Designing a minibinder for the fimbrial protein BcfD

The target was BcfD, a fimbrial protein from Enterobacteriaceae.

Target sequence: MATAYIDGQISVPQTCSVNAGQIVTVDFGSFMSGEFKNKGQMPTGYTPKTISVPIKCNGIEANANLTVRFLAEASADEPAAIKTSNDDVGVQITDNSGKVIEPNSGLLPFQLDDNLQATVTFHAAPISTTGNAPAEGTFSATAYIRVDFA

Starting binder sequence: SSSVIQPILFRPRVRPPYYYNKNGRLRRYGEEGDDPEELEELEAEEEAEWAGWDEVQEEARRKAEEMAAAEA

A model of the two together, with the target as the first chain:
Amino acid sequence: MATAYIDGQISVPQTCSVNAGQIVTVDFGSFMSGEFKNKGQMPTGYTPKTISVPIKCNGIEANANLTVRFLAEASADEPAAIKTSNDDVGVQITDNSGKVIEPNSGLLPFQLDDNLQATVTFHAAPISTTGNAPAEGTFSATAYIRVDFA
Amino acid sequence: SSSVIQPILFRPRVRPPYYYNKNGRLRRYGEEGDDPEELEELEAEEEAEWAGWDEVQEEARRKAEEMAAAEA
């Protein structure tokens, strides 16, 4: 609805900006194919990347409890991982406790502060989706951070 | 208004953690005596392997805009 003059209030659409409108890029670096020893595991000795994403919202109450989810094509061989262009490698997203956040269905809760802002922190790592040594070379994955309103 | 859908892109690379230097000898990245010029050349080769990265980013942005419009 455009404006209705009830109590003199003007309704403001609910919106959020994620990372100030900038694409989030996670560079996992280089790792050896032989470091993928078992399905579901990261390369030997790999430490997940910590990602912190600022979020600013409008048209919602202060201190609101919201969620994000990660929209992506899941790996057929390991559905808890985001599919990449390398059939033997997927991307695993975890929360700060190490709990896996599944593509599309996994929820990551956060709370806005008094200024309608938050920093959402999660972790990402490459994992073996097949237990096979992946082909050498670069590859990529795309996902979409979606803010869900209550 | 800002999108509530924002792309996140991941760029992993599978390769050995070492390379062959100009003399044909095996070296690990970060070993003592690294030649900065050789490392610069290897970095340029790595960046060149990401040919098409701009297209990945553009497609992700376009798709995010479509998703946001469909949900509006």

All structures and effects on binding described here were computed, not measured in an experiment.

The first mutant changed binder glutamine 6 to phenylalanine, arginine 13 to tyrosine and aspartate 54 to proline. The glutamine had hydrogen-bonded to the backbone of target Gly21 and Gln22, the arginine had touched Ser30 and Thr138, and the aspartate had no steady contact. The complex was predicted to form about as readily, so the starting design was kept. The phenylalanine lost those bonds but added packing on target Gln22 and Ile23, and the tyrosine reached Gly137, so gains and losses may have cancelled.

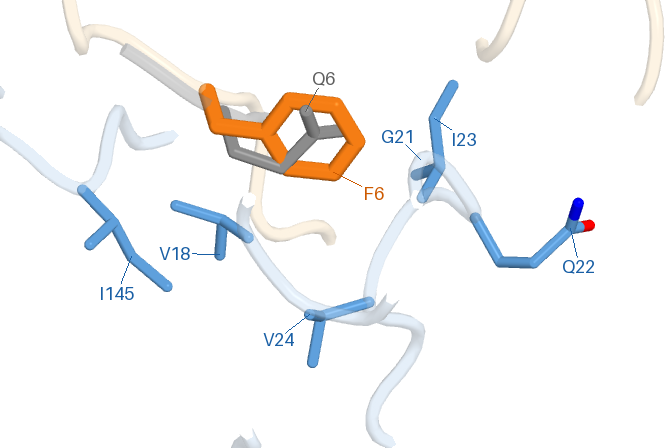
Glutamine 6 (gray) to phenylalanine (orange), with target residues including Val18, Gly21, Gln22 and Ile23 in blue. Only one of the repeated predictions is pictured each time, with dashes for its possible hydrogen bonds; only those that persist from model to model count as bonds in the text.

Next came isoleucine 8 to leucine, proline 12 to alanine and tryptophan 50 to phenylalanine. The isoleucine had sat among target Val24, Val26, Phe122, Ala143 and Ile145, the proline against Phe28, Phe31 and Phe139, and the tryptophan on Thr138 and Phe139. This mutant looked like a better binder in the model, and all three mutations were carried forward. The leucine exchanged target Val26 for Phe70, perhaps fitting that hydrophobic pocket better, while the other two shed contacts. No mutation could be credited alone.

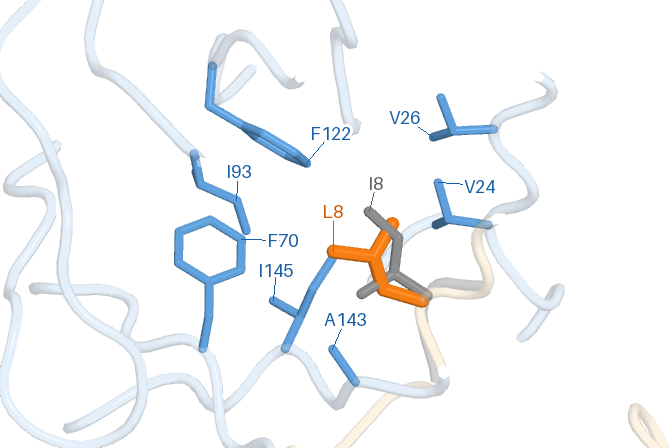
Isoleucine 8 to leucine, with target Val24, Val26, Phe70 and Phe122.

Leucine 8 to methionine was paired with leucine 9 to lysine, whose original side chain lay on target Ile23 and Thr142. The predicted grip was far looser than that of the best design so far. The methionine kept the same pocket contacts, whereas the lysine hydrogen-bonded to target Thr142 and left Ile23. Putting a charge on this largely nonpolar patch was the likelier problem.

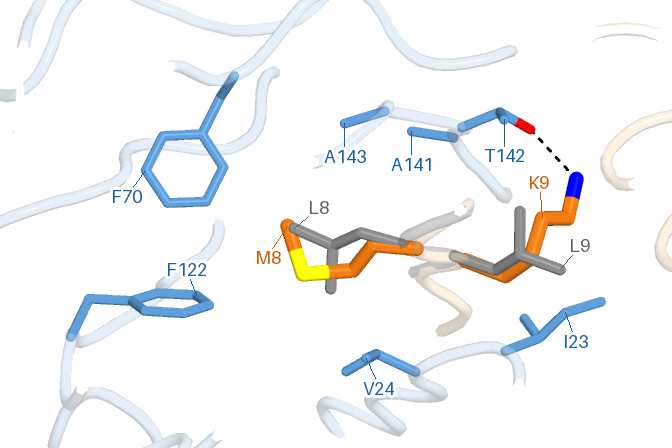
Leucine 8 to methionine and leucine 9 to lysine, with target Ile23, Phe70, Phe122 and Thr142.

Another mutant combined glutamine 6 to tyrosine, leucine 9 to tyrosine and arginine 11 to leucine. The arginine had formed a salt bridge with target Asp27. I would call this set a heavy loser for predicted binding. The bridge and the glutamine's side-chain hydrogen bonds vanished, and the tyrosine at 9 shifted to target Ser140 and Ala141. Any of these could have contributed.

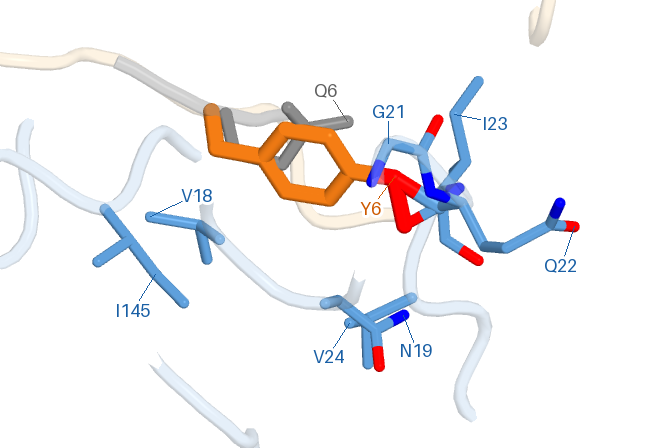
Glutamine 6 to tyrosine, with target Val18, Gly21 and Gln22.

Phenylalanine 10 to tyrosine and alanine 12 to arginine altered residues packed against target Val26, Phe28 and Val91, and against Phe28 and Phe139, respectively. Predicted affinity fell sharply. No reliable bound structure emerged, so new contacts could not be read. Burying a hydroxyl or a charge among these hydrophobic residues was plausibly costly.

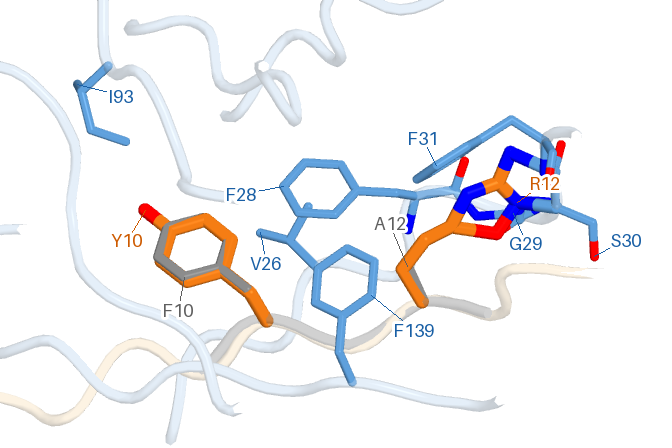
Phenylalanine 10 to tyrosine and alanine 12 to arginine, with target Val26, Phe28, Phe31 and Phe139.

Leucine 8 to phenylalanine, in the pocket, came with arginine 15 to asparagine, at a position touching target Ser30. The modelled complex formed about as readily as the best design so far. The ring reached target Ile51 and Val53 instead of Phe70, and the asparagine hydrogen-bonded to Ser33. The pocket apparently had room for a larger hydrophobic group.

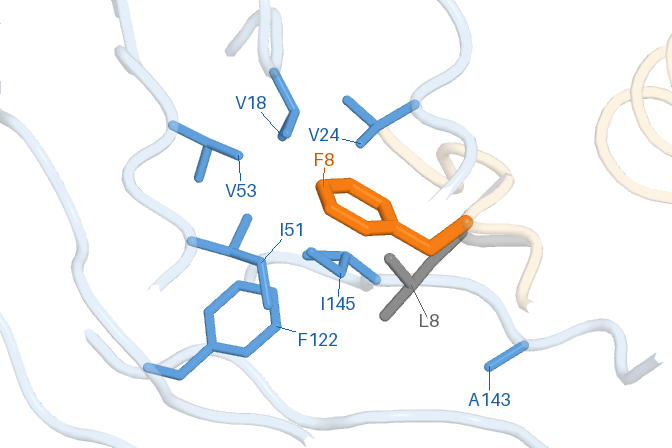
Leucine 8 to phenylalanine, with target Val24, Ile51, Val53 and Phe122.

Arginine 11 to glycine, glutamine 57 to phenylalanine and glutamate 71 to methionine were then tried together. The helical residues at 57 and 71 had, respectively, touched target Ile23 and formed a salt bridge with Arg146. The mutant looked like a far worse binder in the model. The bridges to target Asp27 and Arg146 were both gone, which probably outweighed the phenylalanine's added contact with Thr25.

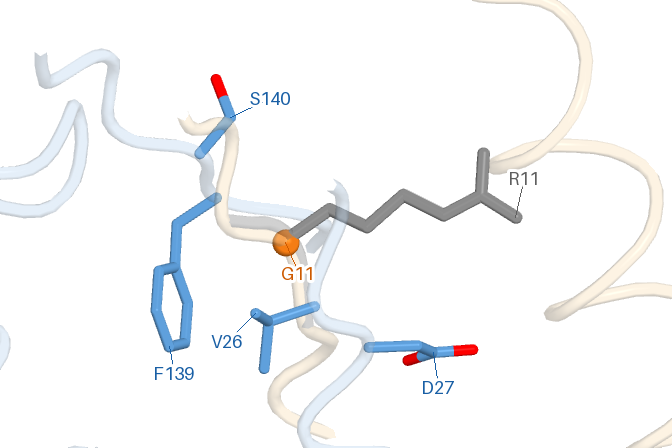
Arginine 11 to glycine, with target Val26 and Asp27.

Glutamine 6 to leucine, beside target Gly21 and Gln22, was joined by arginine 61 to leucine, on Ile23. The binder was expected to hold on about as tightly as before. Both leucines preserved the packing, suggesting that the glutamine's side-chain hydrogen bonds were dispensable.

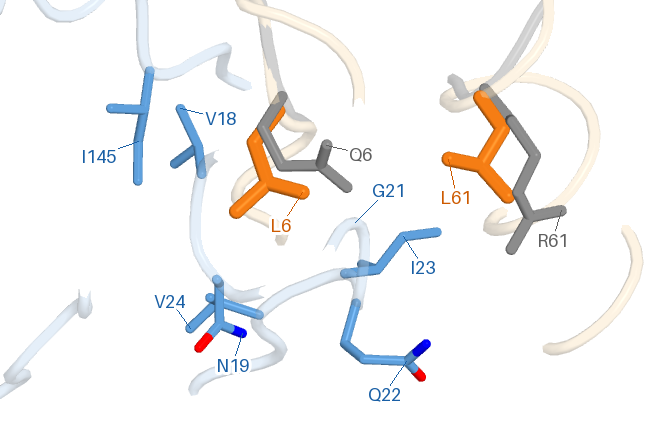
Glutamine 6 to leucine and arginine 61 to leucine, with target Val18, Gly21, Gln22 and Ile23.

The next mutant carried serine 3 to glycine, arginine 11 to glutamine and alanine 64 to aspartate. The serine had no steady partner, the arginine paired with target Asp27, and the alanine rested on Tyr144. I would rate it a major loss for predicted binding. The glutamine still touched target Asp27 but offered no opposite charge, and the aspartate lost contact with Tyr144. Either loss could have mattered.

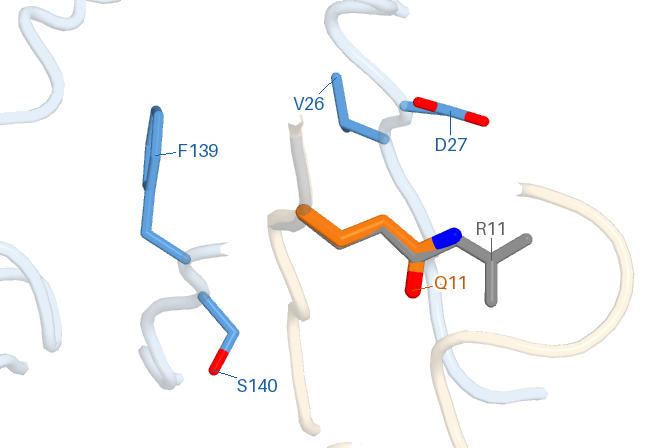
Arginine 11 to glutamine, with target Val26 and Asp27.

Serine 2 to asparagine, at a position without steady contacts, accompanied arginine 13 to tyrosine, beside target Ser30 and Thr138. Predicted affinity improved, and both mutations were kept. The asparagine hydrogen-bonded to target Gln14, paired its backbone with Phe149 and touched Ala150, while the tyrosine again reached Gly137. Because the tyrosine had earlier appeared in a neutral mutant, the longer strand pairing was the likelier cause, though it was not isolated.

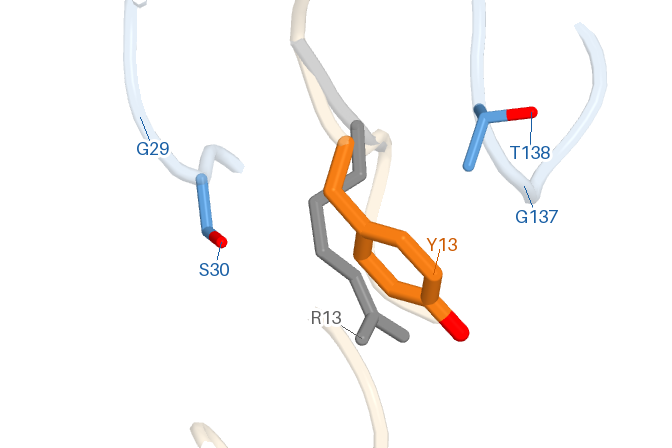
Arginine 13 to tyrosine, with target Gly29, Ser30, Gly137 and Thr138.

Valine 14 to proline, glutamate 46 to tyrosine and alanine 60 to threonine followed. The valine had nestled against target Phe31, Ser33, Ala135, Glu136 and Phe139, the glutamate had hydrogen-bonded to Ser30, and the alanine had grazed Thr142 and Tyr144. The complex was predicted to form less readily. The tyrosine moved to target Asp27 and the threonine packed more closely, but the proline lost Ala135 and Glu136, perhaps because its rigid ring fitted poorly.

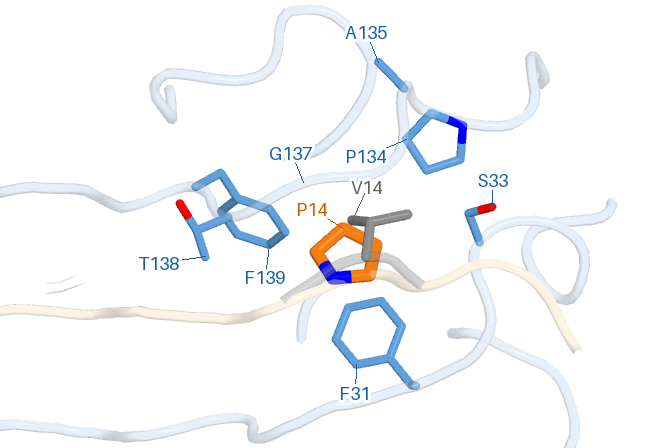
Valine 14 to proline, with target Phe31, Ser33, Ala135 and Phe139.

Asparagine 2 to serine, valine 14 to arginine and tyrosine 29 to arginine involved residues touching target Gln14 and Phe149, the Phe31 pocket, and Met32, respectively. This looked like a worse binder in the model. The serine lost the hydrogen bonds at 2, the arginine at 14 left the aromatic pocket, and the one at 29 found no steady partner. The cost may have been shared.

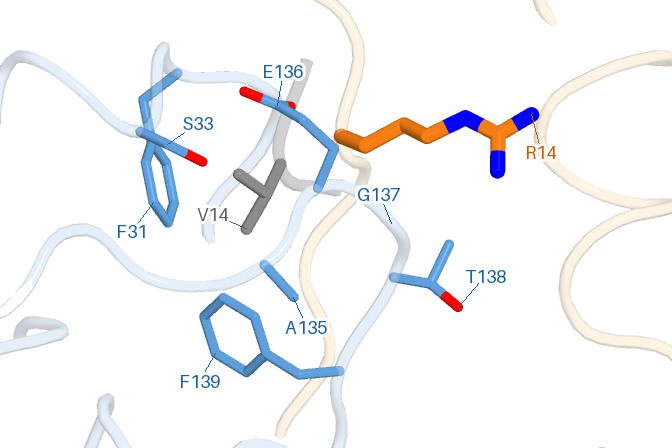
Valine 14 to arginine, with target Phe31, Glu136, Gly137 and Phe139.

Valine 4 to tyrosine, leucine 9 to serine and proline 17 to tryptophan came next. The valine had packed on target Cys16, Val147 and Phe149, the leucine on Ile23 and Thr142, and the proline only faintly on Met32 and Glu136. The predicted grip loosened. The tyrosine gained a backbone bond to target Cys16 and the tryptophan settled on Met32, but the serine lost the leucine's packing and the binder's Asn2 left target Phe149. Those losses probably dominated.

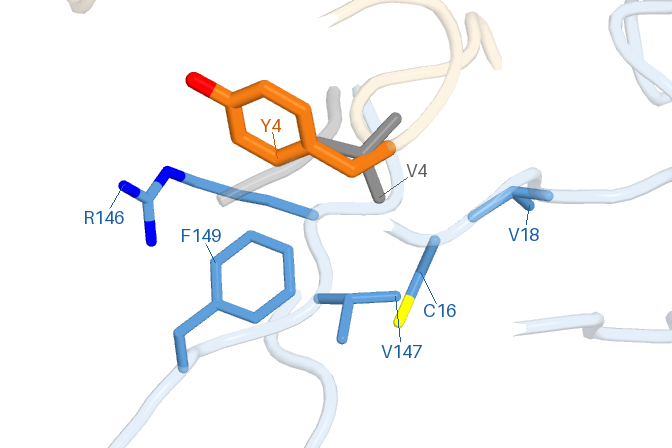
Valine 4 to tyrosine, with target Cys16, Arg146, Val147 and Phe149.

Glutamine 6 to asparagine was combined with two loop mutations, proline 16 to glycine and aspartate 34 to glutamate. The glutamine had bonded to target Gly21 and Gln22, the proline had touched Glu136, and the aspartate had no steady partner. I would call this a winner for predicted binding, and all three were carried forward. The asparagine kept its bond to target Gln22 but lost Gly21, and neither loop residue made firm contact. The contacts did not explain the gain.

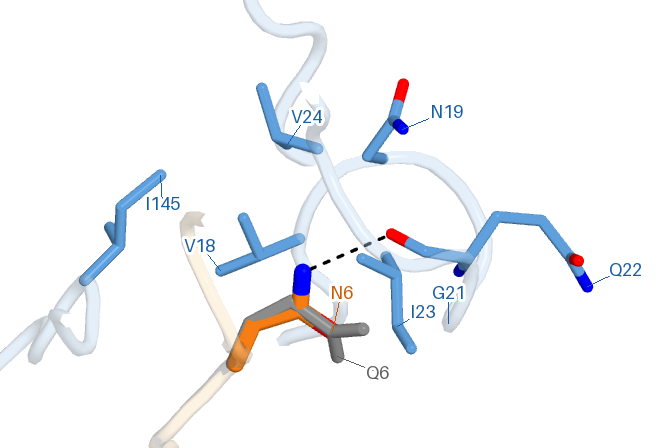
Glutamine 6 to asparagine, with target Val18, Gly21 and Gln22.

Asparagine 6 to phenylalanine, at the contact with target Val18 and Gln22, was tried with aspartate 54 to proline, away from the interface. Predicted affinity was essentially unchanged. The ring packed on target Val18 and Gly21, and the backbone bond to Ile145 survived, again suggesting a tolerant position.

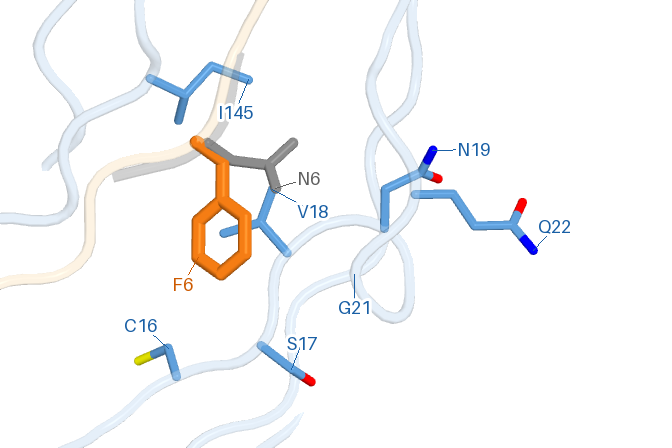
Asparagine 6 to phenylalanine, with target Val18, Gly21, Gln22 and Ile145.

Serine 3 to alanine and glutamine 57 to valine changed residues lying on target Asp148 and Ile23, respectively. The complex was predicted to form just about as readily. The alanine also reached target Arg146, while the valine only brushed Ile23. Both positions seemed peripheral.

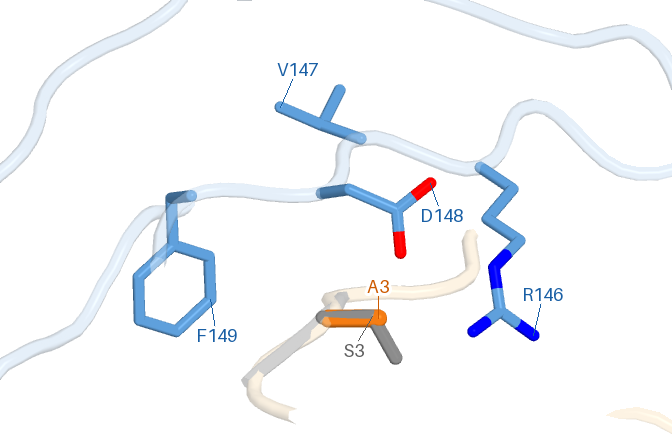
Serine 3 to alanine, with target Arg146 and Asp148.

Leucine 9 to lysine, on target Ile23 and Thr142, was paired with phenylalanine 50 to methionine, on Thr138. The mutant looked like a much worse binder in the model. The methionine kept its contact, and the lysine held target Ile23 but lost Thr142. Two different partner mutations with the same result pointed toward the lysine.

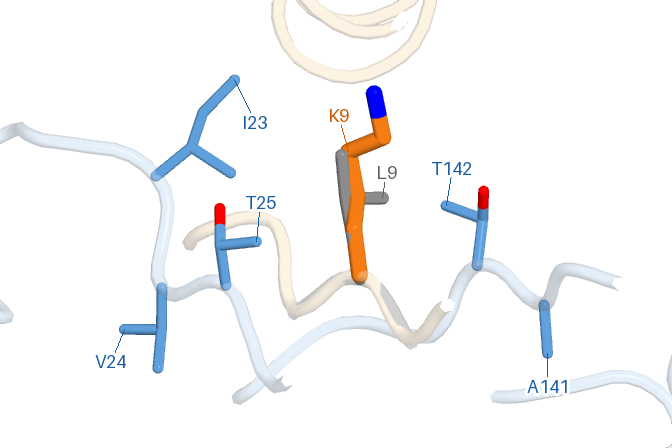
Leucine 9 to lysine, with target Ile23 and Thr142.

Isoleucine 5 to asparagine, leucine 9 to phenylalanine and methionine 67 to serine were made together. The isoleucine had covered target Tyr144 and Arg146, the leucine Ile23 and Thr142, and the methionine Tyr144. The expected hold was far weaker. The phenylalanine retained the leucine's contacts, but the asparagine lost target Arg146, the serine left Tyr144, and the binder's Asn2 lost its hydrogen bonds. Reduced hydrophobic cover around target Tyr144 may have mattered as much as the ring at 9.

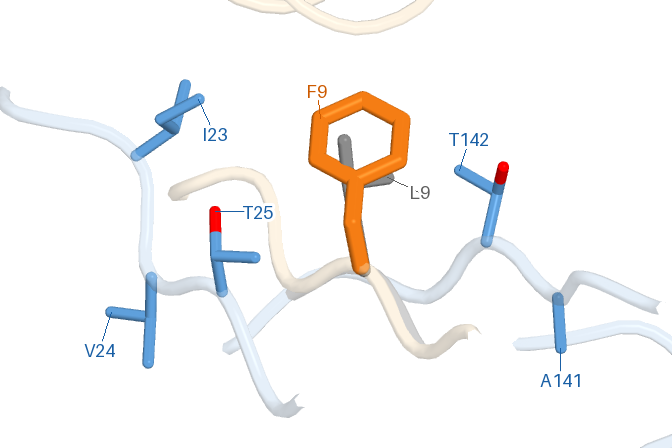
Leucine 9 to phenylalanine, with target Ile23 and Thr142.

Serine 3 to alanine and asparagine 6 to phenylalanine, beside target Asp148 and Gln22 respectively, returned with glutamate 41 to alanine, which had no steady contact. I would call the set neutral for predicted binding. The alanine at 3 shifted to target Arg146 and the ring spread over Gly21, Gln22 and Ile23, apparently an even trade.

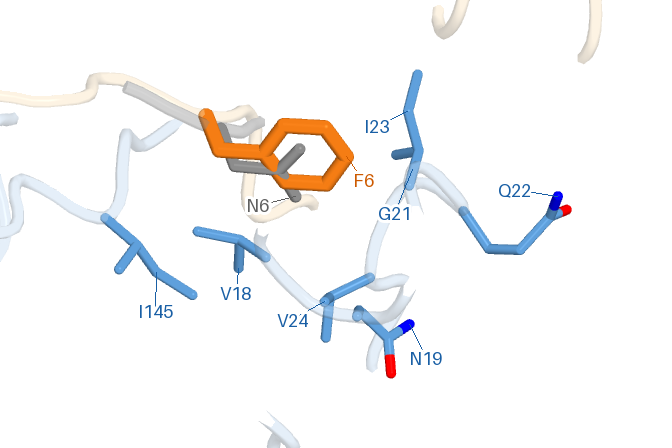
Asparagine 6 to phenylalanine, with target Val18, Gly21, Gln22 and Ile23.

The best design overall carried Asn2, Asn6, Leu8, Ala12, Tyr13, Gly16, Glu34 and Phe50. It was predicted to bind far better than the starting design, with a confidently modelled interface.

Final binder sequence: SNSVINPLLFRAYVRGPYYYNKNGRLRRYGEEGEDPEELEELEAEEEAEFAGWDEVQEEARRKAEEMAAAEA

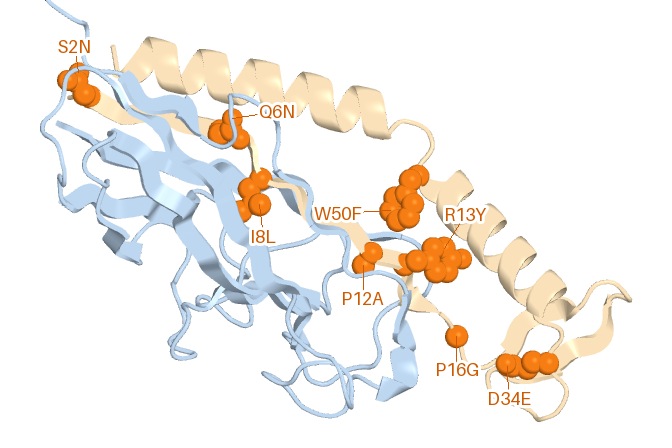
The final complex, with the target pale blue, the binder pale orange and side chains that differ from the start as orange spheres.

The predictions favored a long binder strand, from position 2 to 15, pairing its backbone with target strands on both sides. Its inward-facing positions favored nonpolar side chains: valine at 4, leucine or phenylalanine at 8, phenylalanine at 10, a small residue at 12 and valine at 14. Every mutant that replaced binder Leu9, over target Ile23 and Thr142, or Arg11, opposite target Asp27, fared worse, although other mutations always came along. Asparagine at 2 appeared to secure the strand's end, while positions 3 and 6 tolerated variety. The predictions also favored keeping binder Ile5, Ala64 and Met67 on target Tyr144, and binder Glu71 opposite target Arg146. They argued against charges at 9, 12 and 14, against a hydroxyl at 10 (tested only alongside arginine at 12), and against giving up the salt bridges.